# Fitting a nanobody to a bacterial acetyltransferase

The site considered here, on the bacterial [ribosomal protein bS18]-alanine N-acetyltransferase, mixes aromatic and aliphatic side chains with charged ones. Such a surface poses a chemical problem: a binder must cover greasy groups without stranding polar ones away from water.

Target sequence: MVDLGPDHLPRLMEIERRSFASPWREGDFLYWFGFTGALCLGWAEADGLVAYALGYRRDQSFHLTSLAVVPERRRQGVAWTLLQRVLRWAADQGATRCTLEVRATNGAALRLYARAGFRQMERRAGYYEDPPDDGVIMEIEIL

Starting nanobody: QVQLQESGGGLVQAGGSLRLSCAASGNISGFDPAGWYRQAPGKEREFVAAINEEGNTVYADSVKGRFTISRDNAKNTVYLQMNSLKPEDTAVYYCASGPIEYWGQGTQVTVSS

Co-folded model of the target and the binder:
Amino acid sequence: MVDLGPDHLPRLMEIERRSFASPWREGDFLYWFGFTGALCLGWAEADGLVAYALGYRRDQSFHLTSLAVVPERRRQGVAWTLLQRVLRWAADQGATRCTLEVRATNGAALRLYARAGFRQMERRAGYYEDPPDDGVIMEIEIL
Amino acid sequence: QVQLQESGGGLVQAGGSLRLSCAASGNISGFDPAGWYRQAPGKEREFVAAINEEGNTVYADSVKGRFTISRDNAKNTVYLQMNSLKPEDTAVYYCASGPIEYWGQGTQVTVSS
């Protein structure tokens, strides 16, 4: 596990483009790196970064903004391991909850978060655009 | 709901200076980080600078050494000091706040040669 910074931008943008319909641009990552309460955590292997997580703490809550794994490493426990490290980091920063939003049609992510103990708190119709989708708001308590 | 109001834009000669301000009001719990983006006609919006509550800063390469971002947390205000302005700095400058959730209305900066 490595802390992400500007030197990781080319690989971050590559994973971002392969993972999301509306990927972040370089400037969005630069803005994020300036955020004191932000988590920028990567999973690096010998050939480079294969996964990352972004999130931030606000008050007593941690919001997981993104969790991405390159396609060739999916279903190998990478996302699970990274999520556990995210939750540990949030607890170490004093957060008592973790929240996220996920597309209602993203069954793999919904199952991952449910397995980790996240509960659905709300479903918002039409929350996502391109393509349209509902958003599921999920939360876990951190001890 | 946080509201962001930019000010300080205008017309300036190349080599000149301007100082932009961004004042946050309303529900300001998300005014960290704070920063500036800009958009020139026909181009995509691009990152300029950001600053967090602790005063740590990040700049786009194109403005390093010429622009300085700062903040006054007591006033919930962020500033962008722009020195040695060039015609390519001409754009609408937008204040951004939080994890890219909130944007101001923008202020025009025009740099003439």
């Amino acid at each position: 596990m490595v802390d992400l910074g500007p030197d990781h931008l080319p690989r971050l943008m590559e994973i971002e483009r392969r993972s999301f319909a509306s990927p972040w641009r370089e400037g969005d990552f630069l803005y994020w790196f300036g955020f004191t309460g932000a988590l920028c955590l990567g999973w690096a292997e010998a050939d480079g970064l294969v996964a990352y997580a972004l999130g931030y703490r606000r008050d007593q809550s941690f919001h997981l903004t993104s969790l991405a794994v390159v396609p060739e490493r999916r279903r190998q426990g990478v996302a699970w391991t990274l999520l556990q490290r995210v939750l540990r980091w949030a607890a170490d920063q004093g957060a008592t909850r973790c929240t996220l939003e996920v597309r209602a049609t993203n069954g793999a992510a919904l199952r991952l978060y449910a397995r980790a103990g996240f509960r659905q708190m709300e479903r918002r119709a039409g929350y996502y655009e391109d393509p349209p989708d509902d958003g599921v708001i999920m939360e876990i308590e951190i001890l | 709901q946080v509201q962001l109001q930019e000010s300080g834009g205008g017309l300036v000669q190349a080599g000149g200076s301007l100082r932009l301000s961004c004042a946050a009001s309303g529900n300001i719990s998300g005014f960290d980080p704070a920063g500036w983006y800009r958009q020139a006609p026909g181009k995509e919006r691009e990152f300029v600078a950001a600053i967090n509550e602790e005063g740590n800063t990040v700049y786009a390469d194109s403005v390093k050494g010429r622009f300085t971002i700062s903040r006054d947390n007591a006033k919930n205000t962020v500033y962008l000091q722009m020195n040695s302005l060039k015609p390519e700095d001409t754009a609408v400058y937008y204040c951004a706040s939080g994890p890219i959730e909130y944007w101001g209305q923008g202020t025009q900066v025009t740099v003439s040669s």

All effects on binding described here, like the structures, were predicted by a model and not measured at the bench. Each design edited the best binder so far, called the reference. Numbering runs sequentially along each chain rather than by an antibody scheme.

## Design 1

The first edits were G35→N, E54→Q and G98→T, in the binder's CDR1, CDR2 and CDR3 loops respectively. The starting nanobody could not be placed reliably on the target, so the old residues had no assignable contacts. With these edits, it was predicted to bind worse. Placement stayed uncertain, leaving no structural explanation.

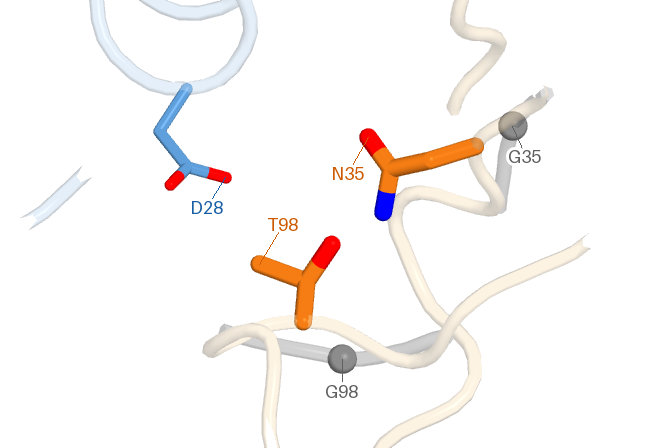
G98→T and G35→N near target D28, with the old binder laid onto the new pose (old side chains gray, new ones orange, target residues blue). Only one of the repeated predictions is pictured each time, with dashes for its possible hydrogen bonds; a bond that most other predictions lack is treated as absent in the text.

## Design 2

G98→F replaced a CDR3 glycine of unknown contacts with a large ring. The nanobody ended up a weaker predicted binder. It still lacked a dependable binding mode.

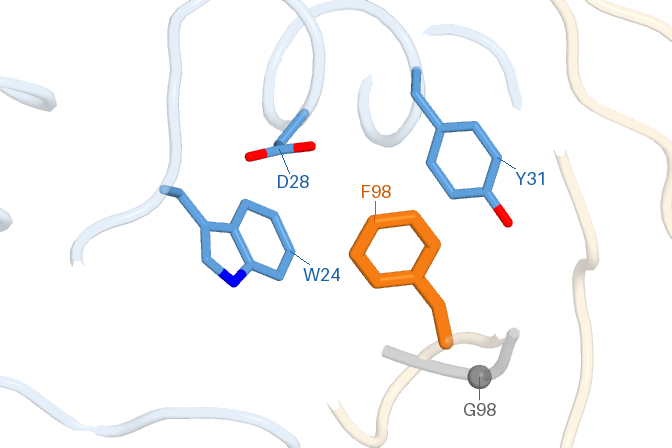
G98→F near target W24, D28 and Y31, with the old binder laid onto the new pose.

## Design 3

G98→V, P99→D and E101→Q changed CDR3 residues whose partners were likewise unknown. This was likely a poorer binder than the reference. No trustworthy contacts emerged, though every design so far had removed binder G98, hinting that glycine mattered there.

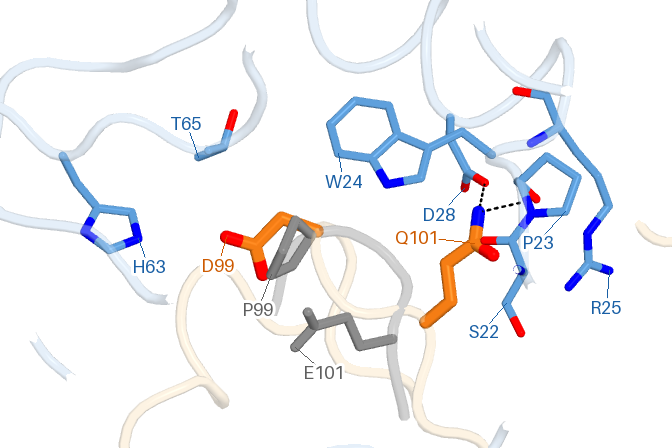
P99→D and E101→Q near target W24, R25 and D28, with the old binder laid onto the new pose.

## Design 4

E53→L exchanged a CDR2 acid, with no known partner, for a hydrophobic residue. Put simply, it made the modelled binder stick more tightly. The nanobody now had a defined position, although its L53 only grazed target T36, so removing the charge may have mattered more than adding contact. This became the reference.

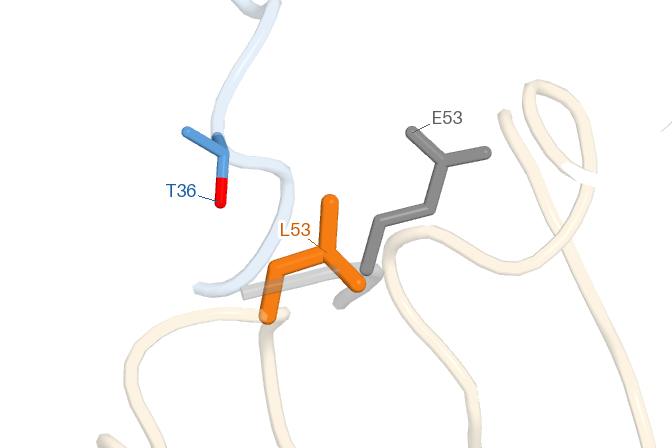
E53→L beside target T36.

## Design 5

The edits were G35→T, Y59→M and S97→G. Binder G35 and Y59 had brushed target Y31 and L30 respectively, while binder S97 made a backbone hydrogen bond to target Y31. Predicted binding deteriorated sharply. The defined placement vanished, perhaps because threonine crowded target Y31, but no edit was isolated.

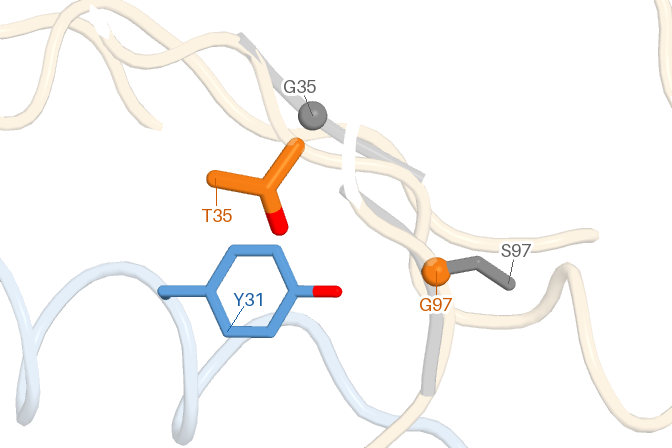
S97→G and G35→T near target Y31, with the variant laid onto the earlier design's pose.

## Design 6

G30→Y filled a CDR1 position that had no steady target contact. Variant and reference were predicted to bind about the same. The tyrosine lay against target R58, but binder D32 lost its packing and a hydrogen bond with target T36, possibly cancelling the gain. The edit was not kept.

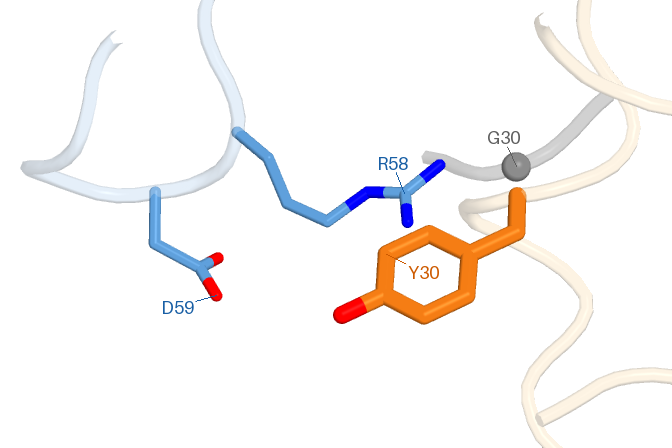
G30→Y near target R58 and D59.

## Design 7

V58→Y enlarged a CDR2 residue that rested on target L30. With this edit, the nanobody was expected to bind better. The ring spanned target P6, L30, F33 and G34, probably covering nonpolar surface beyond valine's reach. Elsewhere, binder D32 and L53 gained hydrogen bonds to target G37 and T36 respectively, while binder P33 lost one to target Y31. The edit was carried forward.

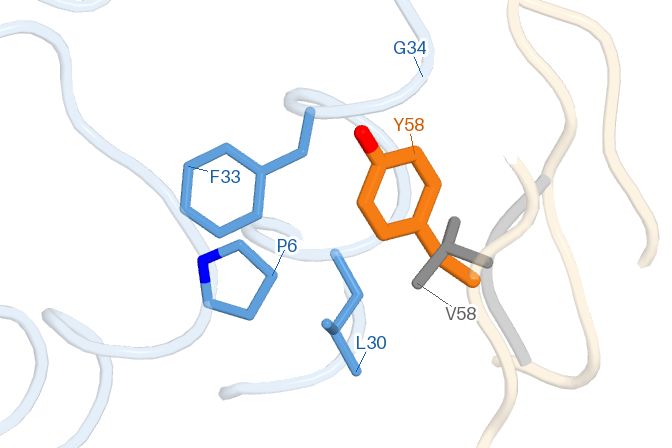
V58→Y among target P6, L30, F33 and G34.

## Design 8

P33→G, P99→A and I100→W came together. In CDR1, P33 had touched target Y31, G34 and F35. In CDR3, P99 had met target W32, F35 and Y56, and I100 had met target W24 and Y31. The result was a far stronger predicted binder and the new reference.

Binder W100 reached across target W24, D28, Y31 and W32, while the smaller G33 and A99 made less contact than the prolines had. Binder D32 traded its earlier contacts with target T36 and G37 for hydrogen bonds from its own backbone to T36. A broad indole plausibly suited this aromatic cluster, and losing the prolines may have let the loops settle, but the credit could not be divided.

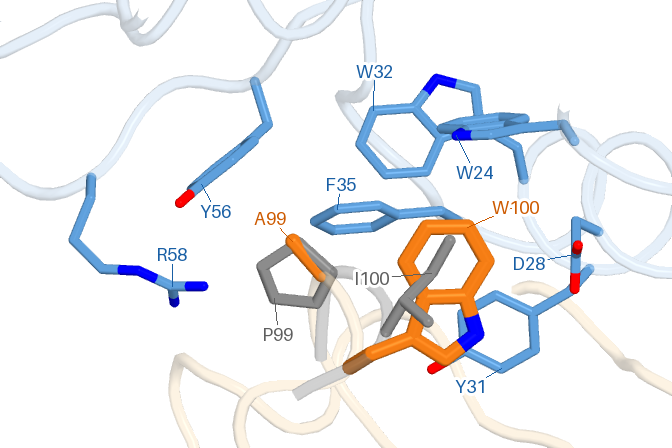
I100→W and P99→A among target W24, D28, Y31, W32, F35 and Y56.

## Design 9

The edits were I51→L, Y58→W and S97→V. Binder I51 had skimmed target G34, Y58 had covered the patch around target L30, and S97 had bonded through its backbone to target Y31. This was likely a much poorer binder. Its W58 retained only target G34, and its L51 lost steady contact, although V97 kept the backbone bond. Tryptophan may have been the wrong shape for tyrosine's patch.

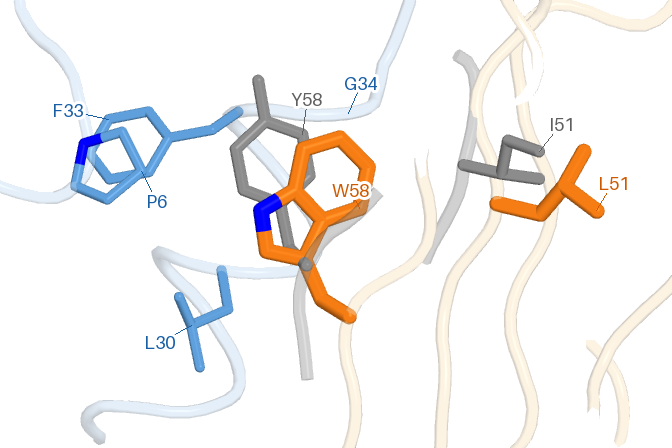
Y58→W and I51→L near target P6, L30, F33 and G34.

## Design 10

D32→E, N52→Y and E54→F enlarged residues around target T36. Binder D32 had paired backbones with it and touched target F35, N52 had met target G34 and T36, and E54 had lightly touched T36. The edits made the modelled binder stick far less tightly.

All the new side chains found contacts, but the backbone pairing disappeared, as did binder L53's bond to target T36 and binder A50's packing against target Y31. The added bulk probably displaced a close fit.

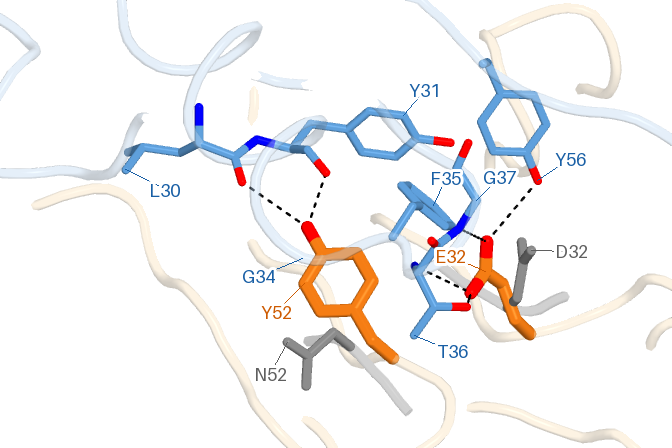
D32→E and N52→Y near target L30, Y31, G34, F35 and T36.

## Design 11

A96→Y, G98→W and E101→M altered CDR3. A96 had packed against target Y31, G98's backbone had hydrogen-bonded to that tyrosine, and E101 had formed a salt bridge with target R58. Predicted binding deteriorated greatly, and no reliable placement remained. Crowding around the tyrosine and loss of the charge pair were both plausible causes.

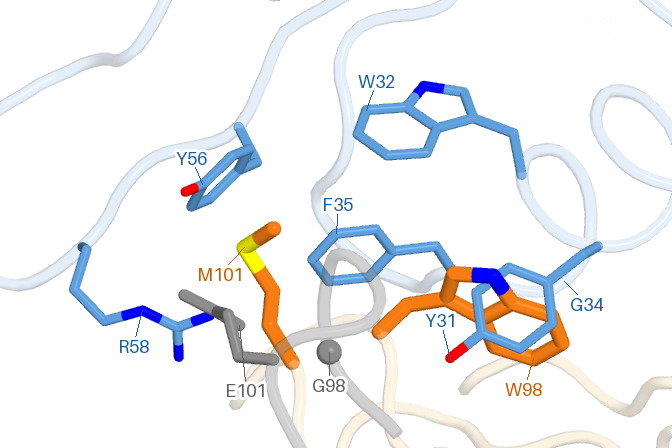
G98→W and E101→M near target Y31, W32 and R58, with the variant laid onto the earlier design's pose.

## Design 12

G98→F was tried alone again, now replacing a glycine whose backbone bonded to target Y31. Against the reference, the variant was computed to bind far more weakly. The ring reached target W32, F35, A38 and Y56, but that bond was lost, along with backbone bonds from binder D32 and L53 to target T36. New packing apparently could not repay the disruption.

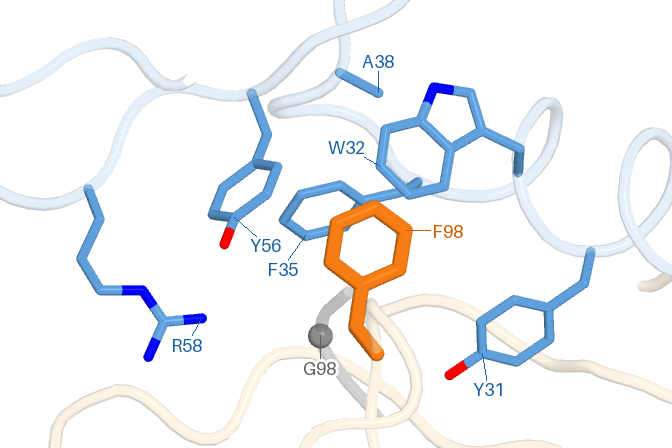
G98→F among target Y31, W32, F35, A38 and Y56.

## Design 13

The edits were N52→W, Y58→W and S97→L. The old residues had engaged, respectively, target G34 and T36, the patch around target L30, and target Y31. With these edits, the nanobody was predicted to bind much worse. Binder W58 missed target F33 and G34, and backbone bonds from binder positions 32 and 97 were lost. Excess bulk again seemed likely, although binder W52 found packing of its own.

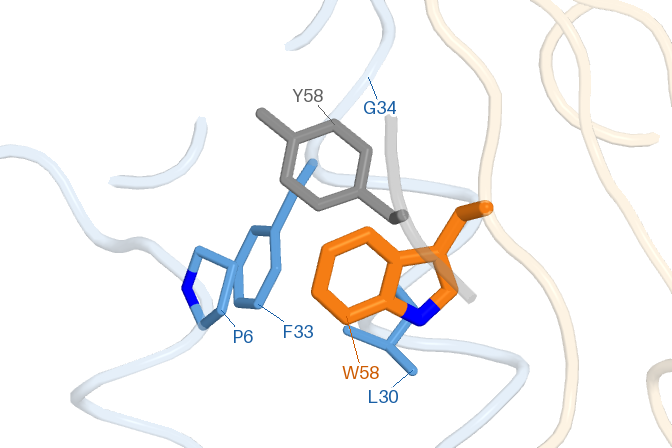
Y58→W near target P6, L30, F33 and G34.

## Design 14

G33→A, I51→L and Y59→L changed residues with only glancing contacts: the first with target Y31 and G34 to T36, the others with target G34 and L30 respectively. Predicted binding ended up much like the reference's. Binder A33 settled against target Y31 and F35, but binder D32 lost a bond to target T36 and binder D61 approached the like-charged target E26. These effects may have balanced, and the edits were dropped.

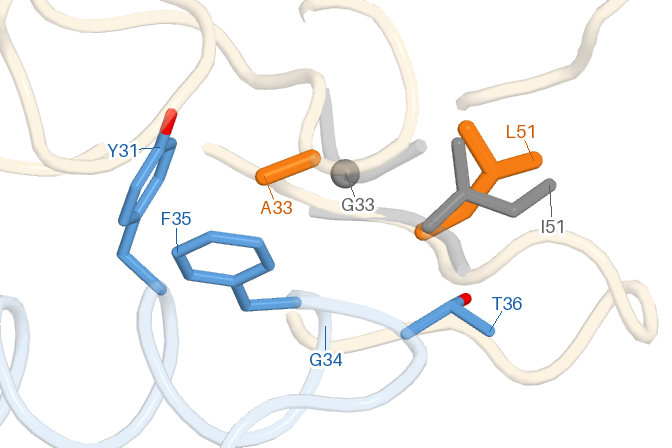
G33→A and I51→L near target Y31, G34, F35 and T36.

## Design 15

S29→T, D32→A and G35→L altered CDR1. Binder S29 and G35 had grazed target R58 and Y31 respectively, while D32 engaged target F35 and T36. This was likely a far poorer binder. It could not be placed with confidence, so losing the aspartate and filling the glycine's space remained only candidate explanations.

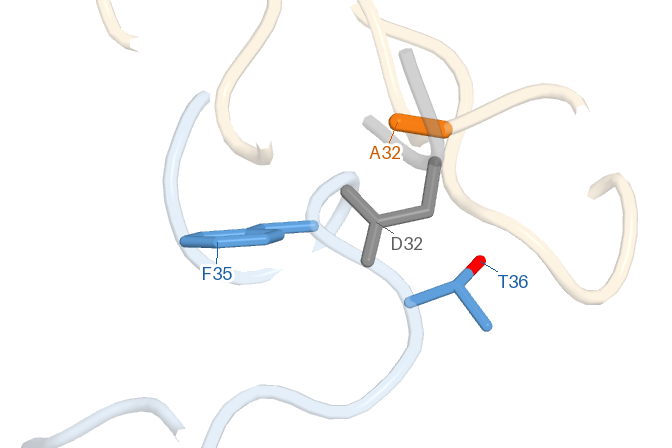
D32→A near target F35 and T36, with the variant laid onto the earlier design's pose.

## Design 16

The edits were S29→Y, A50→S and I51→K. Binder A50 had rested on target Y31, while S29 and I51 brushed target R58 and G34 respectively. The modelled binder stuck about as before. Its Y29 packed against target R58 and D59 and hydrogen-bonded to the latter, and its S50 bonded to target L30's backbone. Such bonds may merely have replaced those to water. The reference stayed.

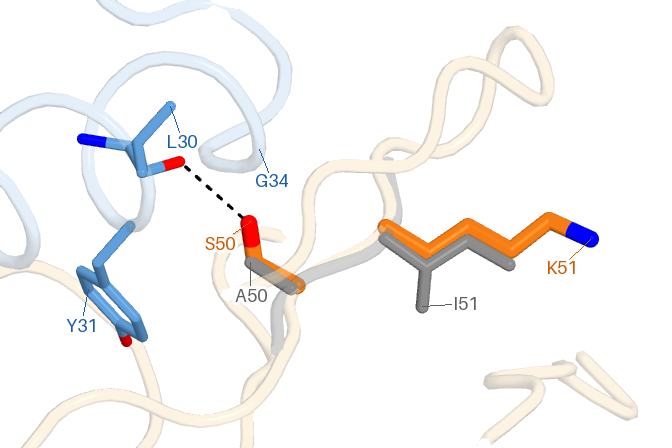
A50→S and I51→K near target L30, Y31 and G34.

## Design 17

I51→V shortened a CDR2 residue in faint contact with target G34. Predicted binding persisted essentially unchanged. Valine made the same faint contact, suggesting that this side chain contributed little, and it was not kept.

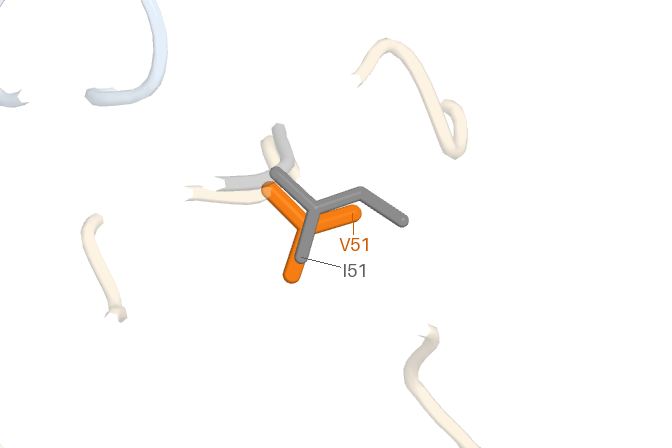
I51→V, with no target residue close enough to be drawn.

## Design 18

The edits were G30→Y, N52→S and S97→G. Binder G30 had skimmed target R58, N52 had lain against target G34 and T36, and S97's backbone had bonded to target Y31. Against the reference, the variant was predicted to bind tighter, and it was kept.

Binder Y30 packed against target R58 and hydrogen-bonded to target D59. Binder S52 retained target G34, G97 only brushed target Y31, and A99 gained target F35. Since G30→Y alone had been neutral in an earlier reference, the smaller residues or the intervening edits may have helped it fit.

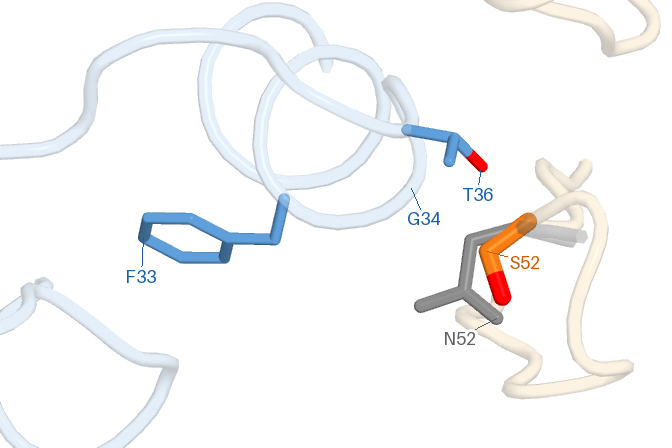
N52→S near target F33, G34 and T36.

## What the predictions favored

Design 18 was the best overall, with far better predicted binding than the start and a confidently modelled interface. It carried G30→Y, P33→G, N52→S, E53→L, V58→Y, S97→G, P99→A and I100→W.

Final sequence: QVQLQESGGGLVQAGGSLRLSCAASGNISYFDGAGWYRQAPGKEREFVAAISLEGNTYYADSVKGRFTISRDNAKNTVYLQMNSLKPEDTAVYYCAGGAWEYWGQGTQVTVSS

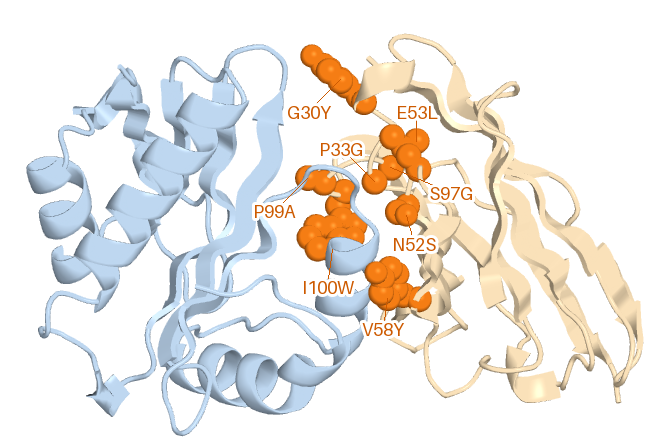
The final complex, with the target pale blue, the binder pale orange and side chains that differ from the start as orange spheres.

The predictions favored aromatic residues at particular binder positions: tryptophan at 100 for target W24, Y31 and W32, tyrosine at 58 for the patch around target L30, and, less certainly, tyrosine at 30. Small residues at binder positions 33, 96 and 98 accompanied backbone hydrogen bonds to target Y31, while binder D32 and L53 held target T36 through their backbones.

Complementary polar groups completed the modelled interface. Binder D32 and E101 paired with target R58. From the framework, E44 paired with target R25 and Y37 bonded to target D28, while Y37 and F47 also packed against target Y31.

The predictions disfavored every tested replacement of binder G98. Designs that replaced binder G35, D32 or E101, enlarged positions 52, 96 or 97, or put tryptophan at 58 also fared worse, though these edits always came with others. The main thing to avoid appeared to be bulk that bought side-chain contact at the cost of backbone hydrogen bonds to target Y31 and T36.